# Changing a minibinder against a Streptomyces killer toxin-like protein

The target is the Streptomyces killer toxin-like beta/gamma crystallin domain-containing protein.

Target sequence: MKVWHNSGKNTACFANAGVQDVDLPNAVKVSSGNNRIRFVVGGDIYTLDKWATKVDVEGQNKKLTRLRIF

Starting minibinder: SPDLLDLVAEVQDFLREVKAKLESPSDRKIIDSYKRRLAEAVRKDDVAAARRILDELLKKHPSLFGDKGRRLEEIKNELLALEKALAAAASQ

In silico complex, binder last:
């Protein structure tokens, strides 16, 4: 799982299965990679199948706060 | 067994599908408000709050869902079961 945050200026990568609490402000793009994922960003919870990307994560200044890697 | 994140994610997926078919801006805003309240309950790990929010949605705005509200009732009951299981575990 890869997250482009801080309005795309930073990236964070996550590989371990399970649930993590995180603090990734201004998340704009999320890629699942080899695993199905679920994540909380702003007031939304999204699920991505493996090898998927979500661009234009709704709402500018939204923070990604929790993720699950399956 | 599904946890709070999983159950609320399913609710939000369903709410996005319903919202996509709604024409009323005020109805769409209602859906968005409940999505945000549910996500906040998840961030606080508050199963009881998530159950109450979903119950409120079904009671106050049943016309948004028609026959499709049955799945949301089932998820509400799964949230109640999870709430009871956590309470039982805490007392052991």
């Amino acid at each position: 799982m890869k997250v482009w945050h801080n309005s795309g200026k930073n990236t964070a990568c996550f590989a371990n299965a399970g649930v993590q609490d995180v603090d990734l402000p201004n998340a704009v793009k999320v890629s699942s990679g080899n695993n199905r994922i679920r994540f909380v960003v702003g007031g939304d919870i999204y699920t991505l199948d493996k090898w998927a990307t979500k661009v234009d994560v709704e709402g500018q200044n939204k923070k990604l706060t929790r993720l699950r890697i399956f | 067994s599904p946890d709070l994140l999983d159950l609320v994610a399913e609710v939000q997926d369903f709410l996005r599908e319903v919202k996509a078919k709604l024409e009323s801006p005020s109805d769409r805003k209602i859906i968005d408000s409940y999505k945000r309240r549910l996500a906040e309950a998840v961030r606080k790990d508050d199963v009881a709050a998530a159950r109450r929010i979903l119950d409120e949605l079904l009671k106050k705005h049943p016309s948004l869902f028609g026959d499709k509200g049955r799945r949301l009732e089932e998820i509400k009951n799964e949230l109640l079961a999870l709430e009871k299981a956590l309470a039982a575990a805490a007392s052991q």

Every structure here is predicted, and every binding outcome is inferred from those structures rather than measured.

## Step 1: glutamine 12 to asparagine

Gln12, on the binder's first helix, hydrogen bonds to the backbone of target Gly43 and Ile45 and rests against Asp44 and Ile45. With asparagine there, the predicted grip on the target loosens. Asn12 makes only a hydrogen bond to target Asp44. It has the same amide but is one carbon shorter, probably too short to reach the backbone.

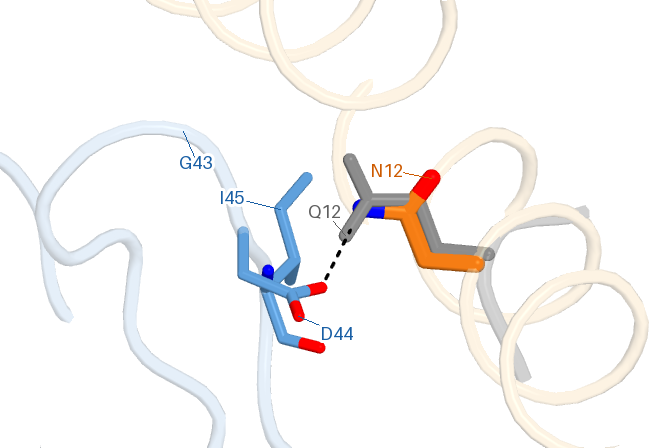
Glutamine 12 to asparagine, with the old side chain in gray, the new one in orange, and target Gly43, Asp44 and Ile45 in blue. Each close-up shows one of several predicted models, with close polar atoms joined by dashes; the text counts only contacts that most of the models share.

## Step 2: lysine 76 to arginine

Lys76 sits on the binder's fourth helix and has no lasting contact with the target. The binder bearing arginine is predicted to stick better than the starting design. Arg76 makes no lasting contact either, so the interface doesn't explain the gain. This variant becomes the working design.

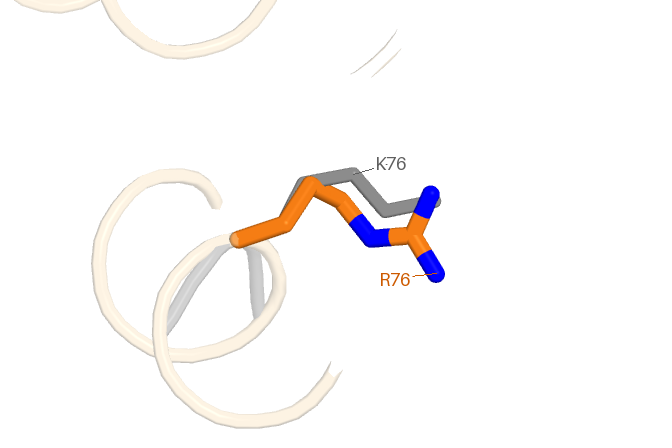
Lysine 76 to arginine, with no target residue near enough to draw.

## Step 3: arginine 43 to glutamate

Arg43, on the binder's second helix, hydrogen bonds to the backbone of target Gly42 and leans on Thr65. Bearing glutamate, the binder is expected to bind less strongly. Glu43 hydrogen bonds to target Thr65, but the backbone bond is gone, plausibly because a carboxylate cannot stand in for arginine as a donor.

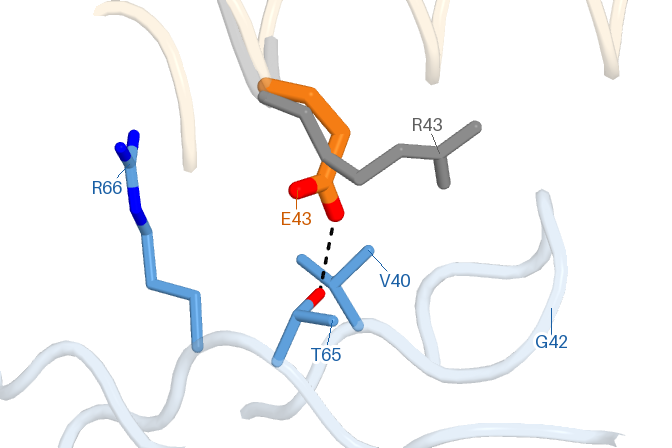
Arginine 43 to glutamate, beside target Val40, Gly42, Thr65 and Arg66.

## Step 4: glutamine 12 to asparagine, with Arg76 present

In the working design, Gln12 still bonds to the backbone of target Gly43 and Ile45. Changing it to asparagine here produces much looser predicted binding. Asn12 again bonds only to target Asp44, and this time binder Arg43 also loses its bond to target Gly42, which may account for the larger cost.

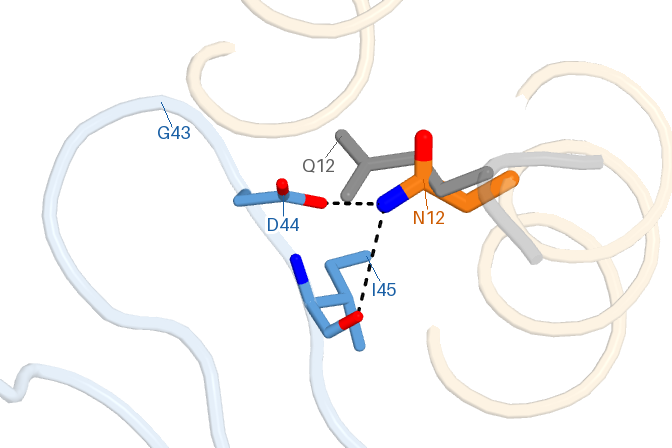
Glutamine 12 to asparagine, beside target Gly43, Asp44 and Ile45.

## Step 5: aspartate 3 to tryptophan

Asp3, in the loop before the binder's first helix, forms a salt bridge with target Arg68. The computed outcome of putting tryptophan there is a loss of binding. Trp3 finds no stable partner, so the change seems to give up a charge pair for nothing.

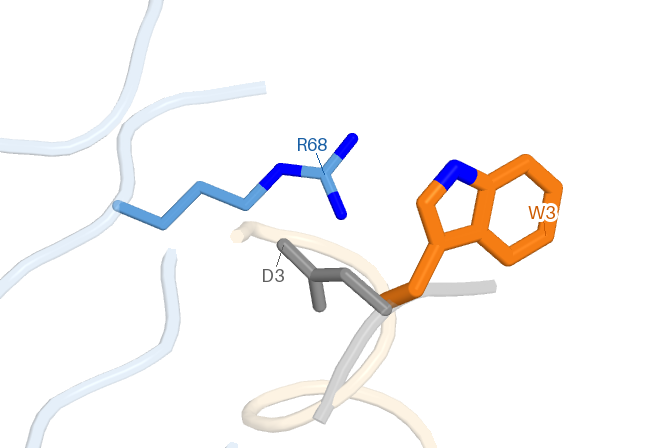
Aspartate 3 to tryptophan, with target Arg68.

## Step 6: leucine 5 to phenylalanine

Leu5, on the binder's first helix, lies against target Arg38 and Ile45. With phenylalanine in its place, predicted binding is enhanced. Phe5 keeps those partners and adds target Phe39, Val40, Arg66, Leu67 and Arg68. The broad ring probably covers the target's strands more fully, including the greasy stems of the arginines. Phe5 joins Arg76 in the working design.

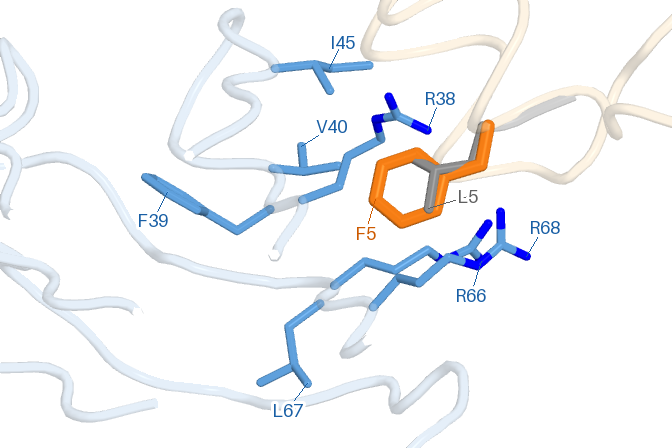
Leucine 5 to phenylalanine, among target Arg38, Phe39, Val40, Ile45, Arg66, Leu67 and Arg68.

## Step 7: arginine 36 to valine

Arg36, on the binder's second helix, only grazes target Gly43. The modelled grip of the valine variant neither tightens nor loosens appreciably. Val36 grazes the same glycine, suggesting that this side chain contributes little. The working design keeps arginine.

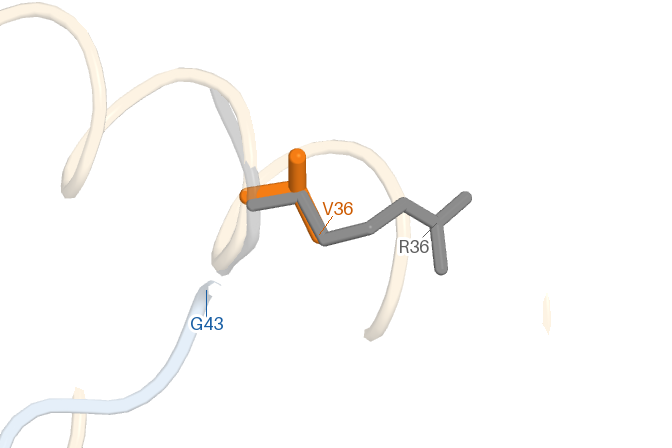
Arginine 36 to valine, near target Gly43.

## Step 8: alanine 9 to glutamate and lysine 35 to glutamate

Binder Ala9, on the first helix, touches target Arg38 and Ile45, while binder Lys35, on the second, forms a salt bridge with target Asp44. The binder bearing both glutamates is predicted to stick far worse than the working design, and it cannot be placed reliably on the target. Glu9 may crowd a tight spot and Glu35 may repel Asp44, but their effects can't be separated.

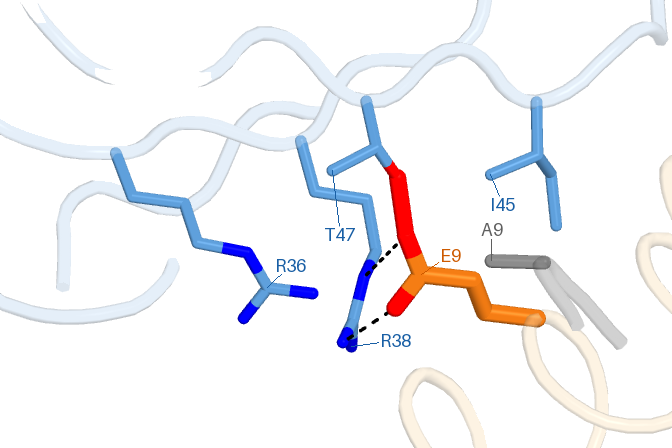
Alanine 9 to glutamate, with the target's Arg36, Arg38, Ile45 and Thr47.

## Step 9: phenylalanine 5 to alanine

Binder Phe5 covers the target patch formed by Arg38 through Val40, Ile45, and Arg66 through Arg68. Bearing alanine instead, the binder is expected to bind far less strongly. No dependable bound arrangement emerges. A methyl group presumably leaves most of that patch bare, which points to the ring as an anchor.

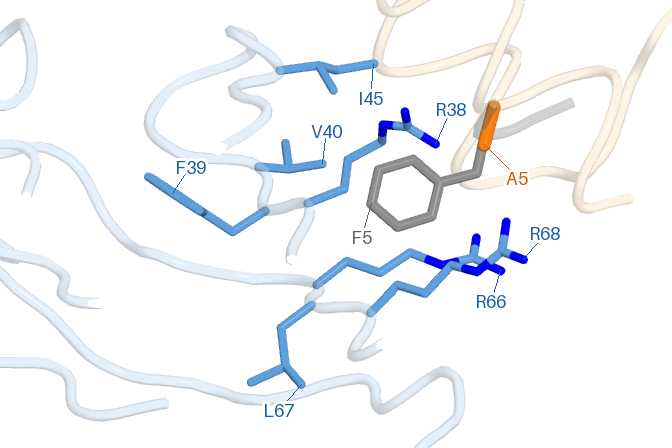
Phenylalanine 5 to alanine, with target Arg38 through Val40, Ile45, and Arg66 through Arg68.

## Step 10: aspartate 3 to glutamate

Binder Asp3 still pairs with target Arg68. Compared with the working design, glutamate produces much looser computed binding. Glu3 keeps the charge yet holds no steady contact, so the salt bridge may depend on side chain length. The contacts don't explain why this costs more than tryptophan does in step 5.

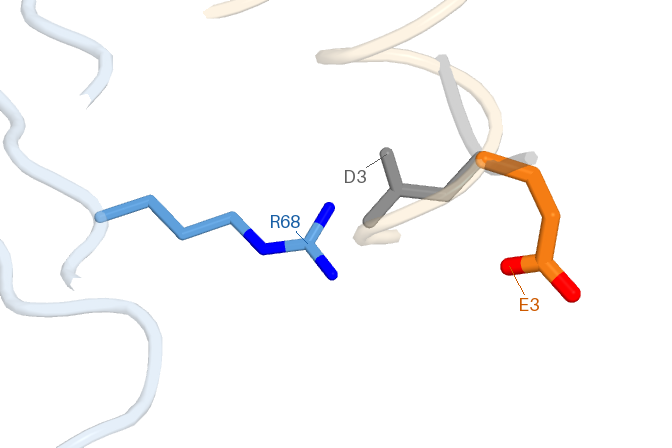
Aspartate 3 to glutamate, with target Arg68.

## Step 11: aspartate 6 to glutamate and arginine 43 to leucine

Asp6, on the binder's first helix, forms salt bridges with target Arg38 and Arg68, while binder Arg43 by now only brushes target Arg66. The predicted outcome of the two changes is an improvement in binding.

Glu6 rests against target Arg38 without either salt bridge, and Leu43 settles on target Val40 and Thr65. Target Ile45 also gains contact with binder Ala39 and loses it with binder Ala9. New nonpolar packing may outweigh the lost charge pairs, though neither change can be credited alone. Both enter the working design.

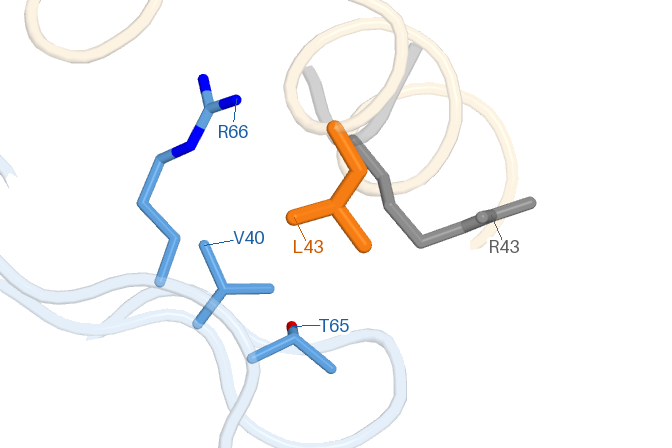
Arginine 43 to leucine, beside target Val40, Thr65 and Arg66.

## Step 12: aspartate 3 to tryptophan and phenylalanine 5 to valine

Binder Asp3 pairs with target Arg68, and binder Phe5 spans the strands around target Val40 and Ile45. With tryptophan and valine in their places, predicted binding is greatly reduced, and the binder's position becomes uncertain. Tryptophan is already unfavorable by itself in step 5, and valine is probably too small to replace the ring, so both may contribute.

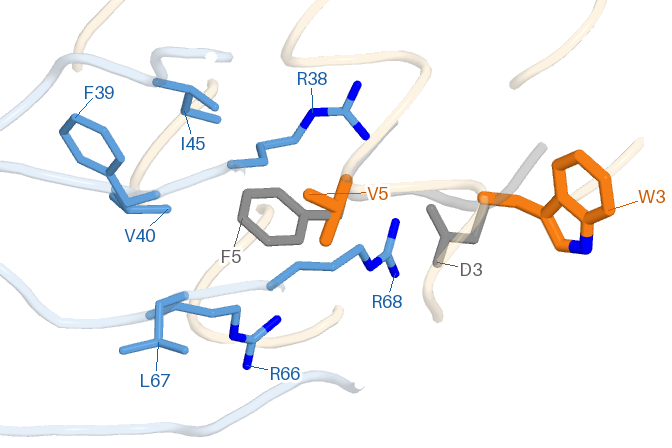
Phenylalanine 5 to valine and aspartate 3 to tryptophan, laid onto the earlier design's pose, with target Arg38 through Val40, Ile45, and Arg66 through Arg68.

## Step 13: valine 8 to phenylalanine

Val8, on the binder's first helix, sits against target Ile45. The modelled grip of the phenylalanine variant loosens sharply. There is no trustworthy complex to inspect, but the ring may simply be too large for a space that valine already fills.

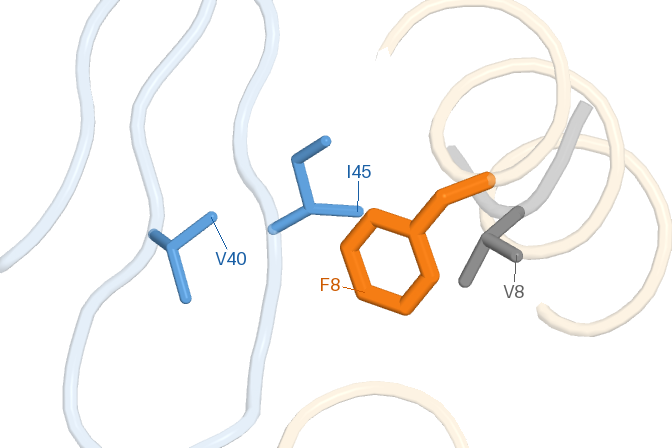
Valine 8 to phenylalanine, near target Val40 and Ile45.

## Step 14: alanine 9 to valine

Binder Ala9 now touches only target Arg38. The binder bearing valine is predicted to stick worse than the working design. Val9 reaches target Arg38, Ile45 and Tyr46, and binder Leu43 gains a backbone hydrogen bond to target Arg66, so lost contacts are not the explanation. Valine's branched side chain may crowd the interface or suit the helix less well than alanine.

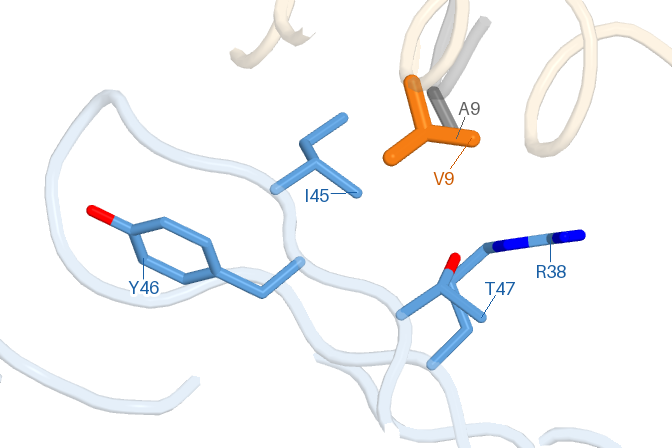
Alanine 9 to valine, with target Arg38, Ile45, Tyr46 and Thr47.

## Step 15: phenylalanine 5 to glutamate

Binder Phe5 touches target Arg38, Arg66 and Arg68 as well as Phe39, Val40 and Ile45. Bearing glutamate there, the binder is expected to bind far less strongly.

Glu5 forms salt bridges with target Arg38 and Arg68 but abandons the rest of the patch. Binder Asp3, Glu6 and Leu43 lose their contacts with target Arg68, Arg38 and Thr65 respectively, although Leu43 picks up Arg66. Charge pairing apparently cannot replace the ring's broad nonpolar cover.

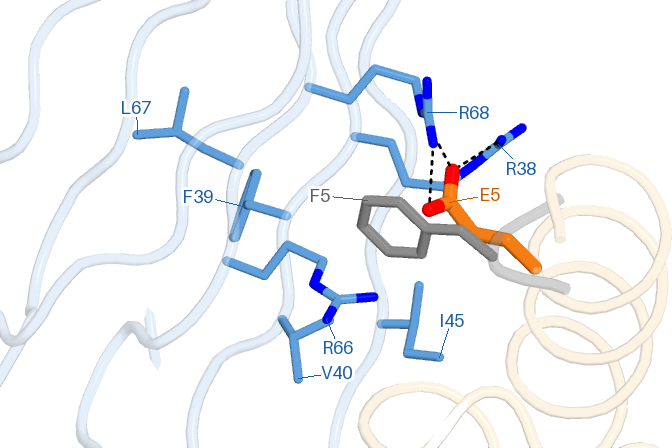
Phenylalanine 5 to glutamate, among target Arg38 through Val40, Ile45, and Arg66 through Arg68.

## Step 16: arginine 16 to alanine

Arg16, on the binder's first helix, forms a salt bridge with target Asp44, hydrogen bonds to the Ile45 backbone and lies against Tyr46. Alanine produces looser predicted binding than the working design shows. Ala16 keeps none of these contacts, and binder Ala39 and Val42 both come away from target Ile45. The long arginine may therefore help seat the second helix too.

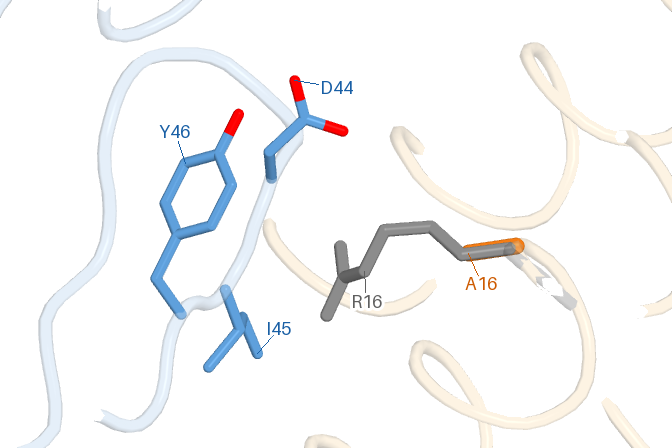
Arginine 16 to alanine, with target Asp44, Ile45 and Tyr46.

## Step 17: glutamate 6 to tryptophan and leucine 43 to aspartate

Binder Glu6 leans on target Arg38, and binder Leu43 on target Val40 and Thr65. The computed outcome of changing both is a large loss of binding, with no convincing placement on the target. An acid at binder position 43 may be unwelcome beside Val40, in line with step 3, but the bulk of Trp6 could matter as much.

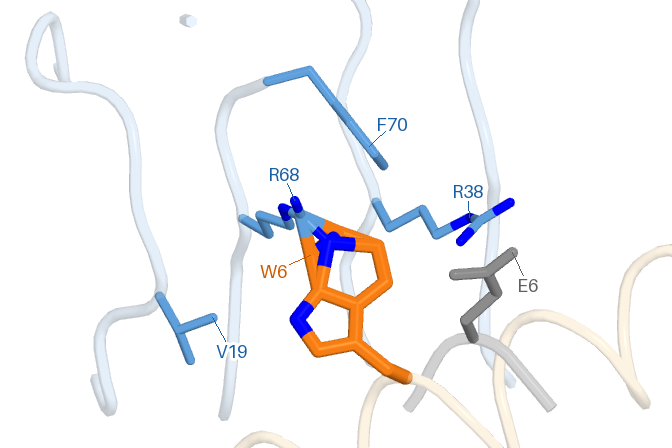
Glutamate 6 to tryptophan, with target Val19, Arg38, Arg68 and Phe70.

## Step 18: lysine 35 to histidine

Binder Lys35 forms a salt bridge with target Asp44. With histidine substituted, predicted binding is reduced. His35 touches and hydrogen bonds to Asp44, while binder Arg36 loses contact with target Gly43 and binder Ala39 with target Ile45. Histidine is shorter and mostly neutral, so it is probably a poorer partner for the carboxylate.

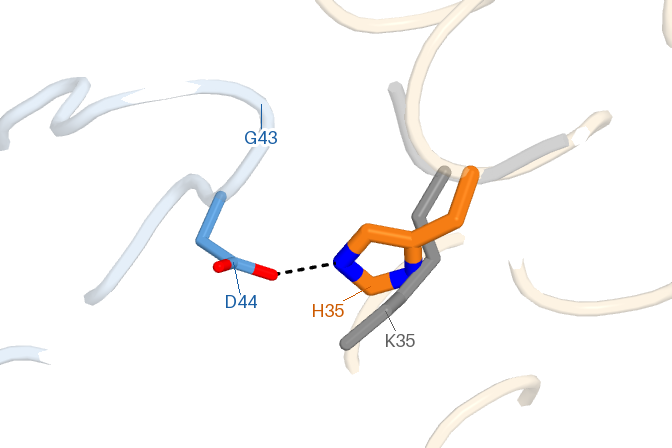
Lysine 35 to histidine, beside target Gly43 and Asp44.

## Step 19: arginine 36 to glutamine

Binder Arg36 rests against target Gly43 in the working design. The predicted grip of the glutamine variant stays about the same. Gln36 hydrogen bonds to that glycine's backbone, while binder Ala39 slips off target Ile45. As with valine, the position appears tolerant, and the change is not carried forward.

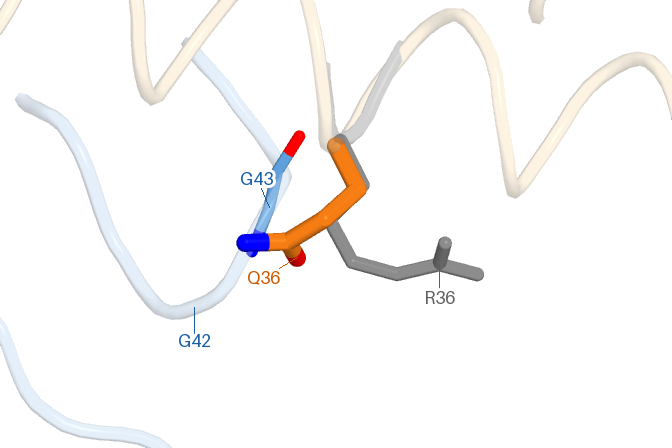
Arginine 36 to glutamine, near target Gly42 and Gly43.

## The final design

The best design overall is the one from step 11, which carries leucine 5 to phenylalanine, aspartate 6 to glutamate, arginine 43 to leucine and lysine 76 to arginine. It is predicted to bind far better than the starting design, and its interface is modelled with confidence.

Final sequence: SPDLFELVAEVQDFLREVKAKLESPSDRKIIDSYKRRLAEAVLKDDVAAARRILDELLKKHPSLFGDKGRRLEEIRNELLALEKALAAAASQ

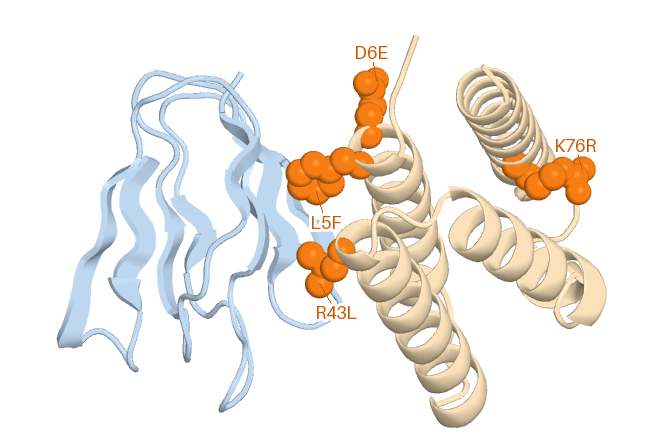
The whole final complex, with the target in pale blue, the binder in pale orange, and side chains that differ from the start as orange spheres.

## What this target wants from a binder

The predictions favor a nonpolar center over target Val40 and Ile45. Binder position 5 anchors it and does best with phenylalanine, ahead of leucine and far ahead of alanine or glutamate. Its neighbors do best staying compact, with valine at 8 and alanine at 9. Leucine at binder position 43 is favored together with glutamate at 6, while both variants with an acid at 43 fare worse.

Around that center, the predictions favor polar side chains with suitable reach and charge. Binder Gln12 bonds to the target's backbone, binder Arg16 and Lys35 pair with target Asp44, and binder Asp3 pairs with target Arg68. Binder Asp45 also pairs with target Arg66, though no step tests it. Binder position 36 tolerates both replacements tried, and Arg76 is favored for reasons the contacts don't show.

The changes to avoid, on these predictions, are removing the ring at binder position 5, adding bulk at 8 or 9, and dropping the positive charge at 16 or 35. Conservative swaps need care too, since a single carbon removed at 12 or added at 3 can cost a great deal of predicted binding.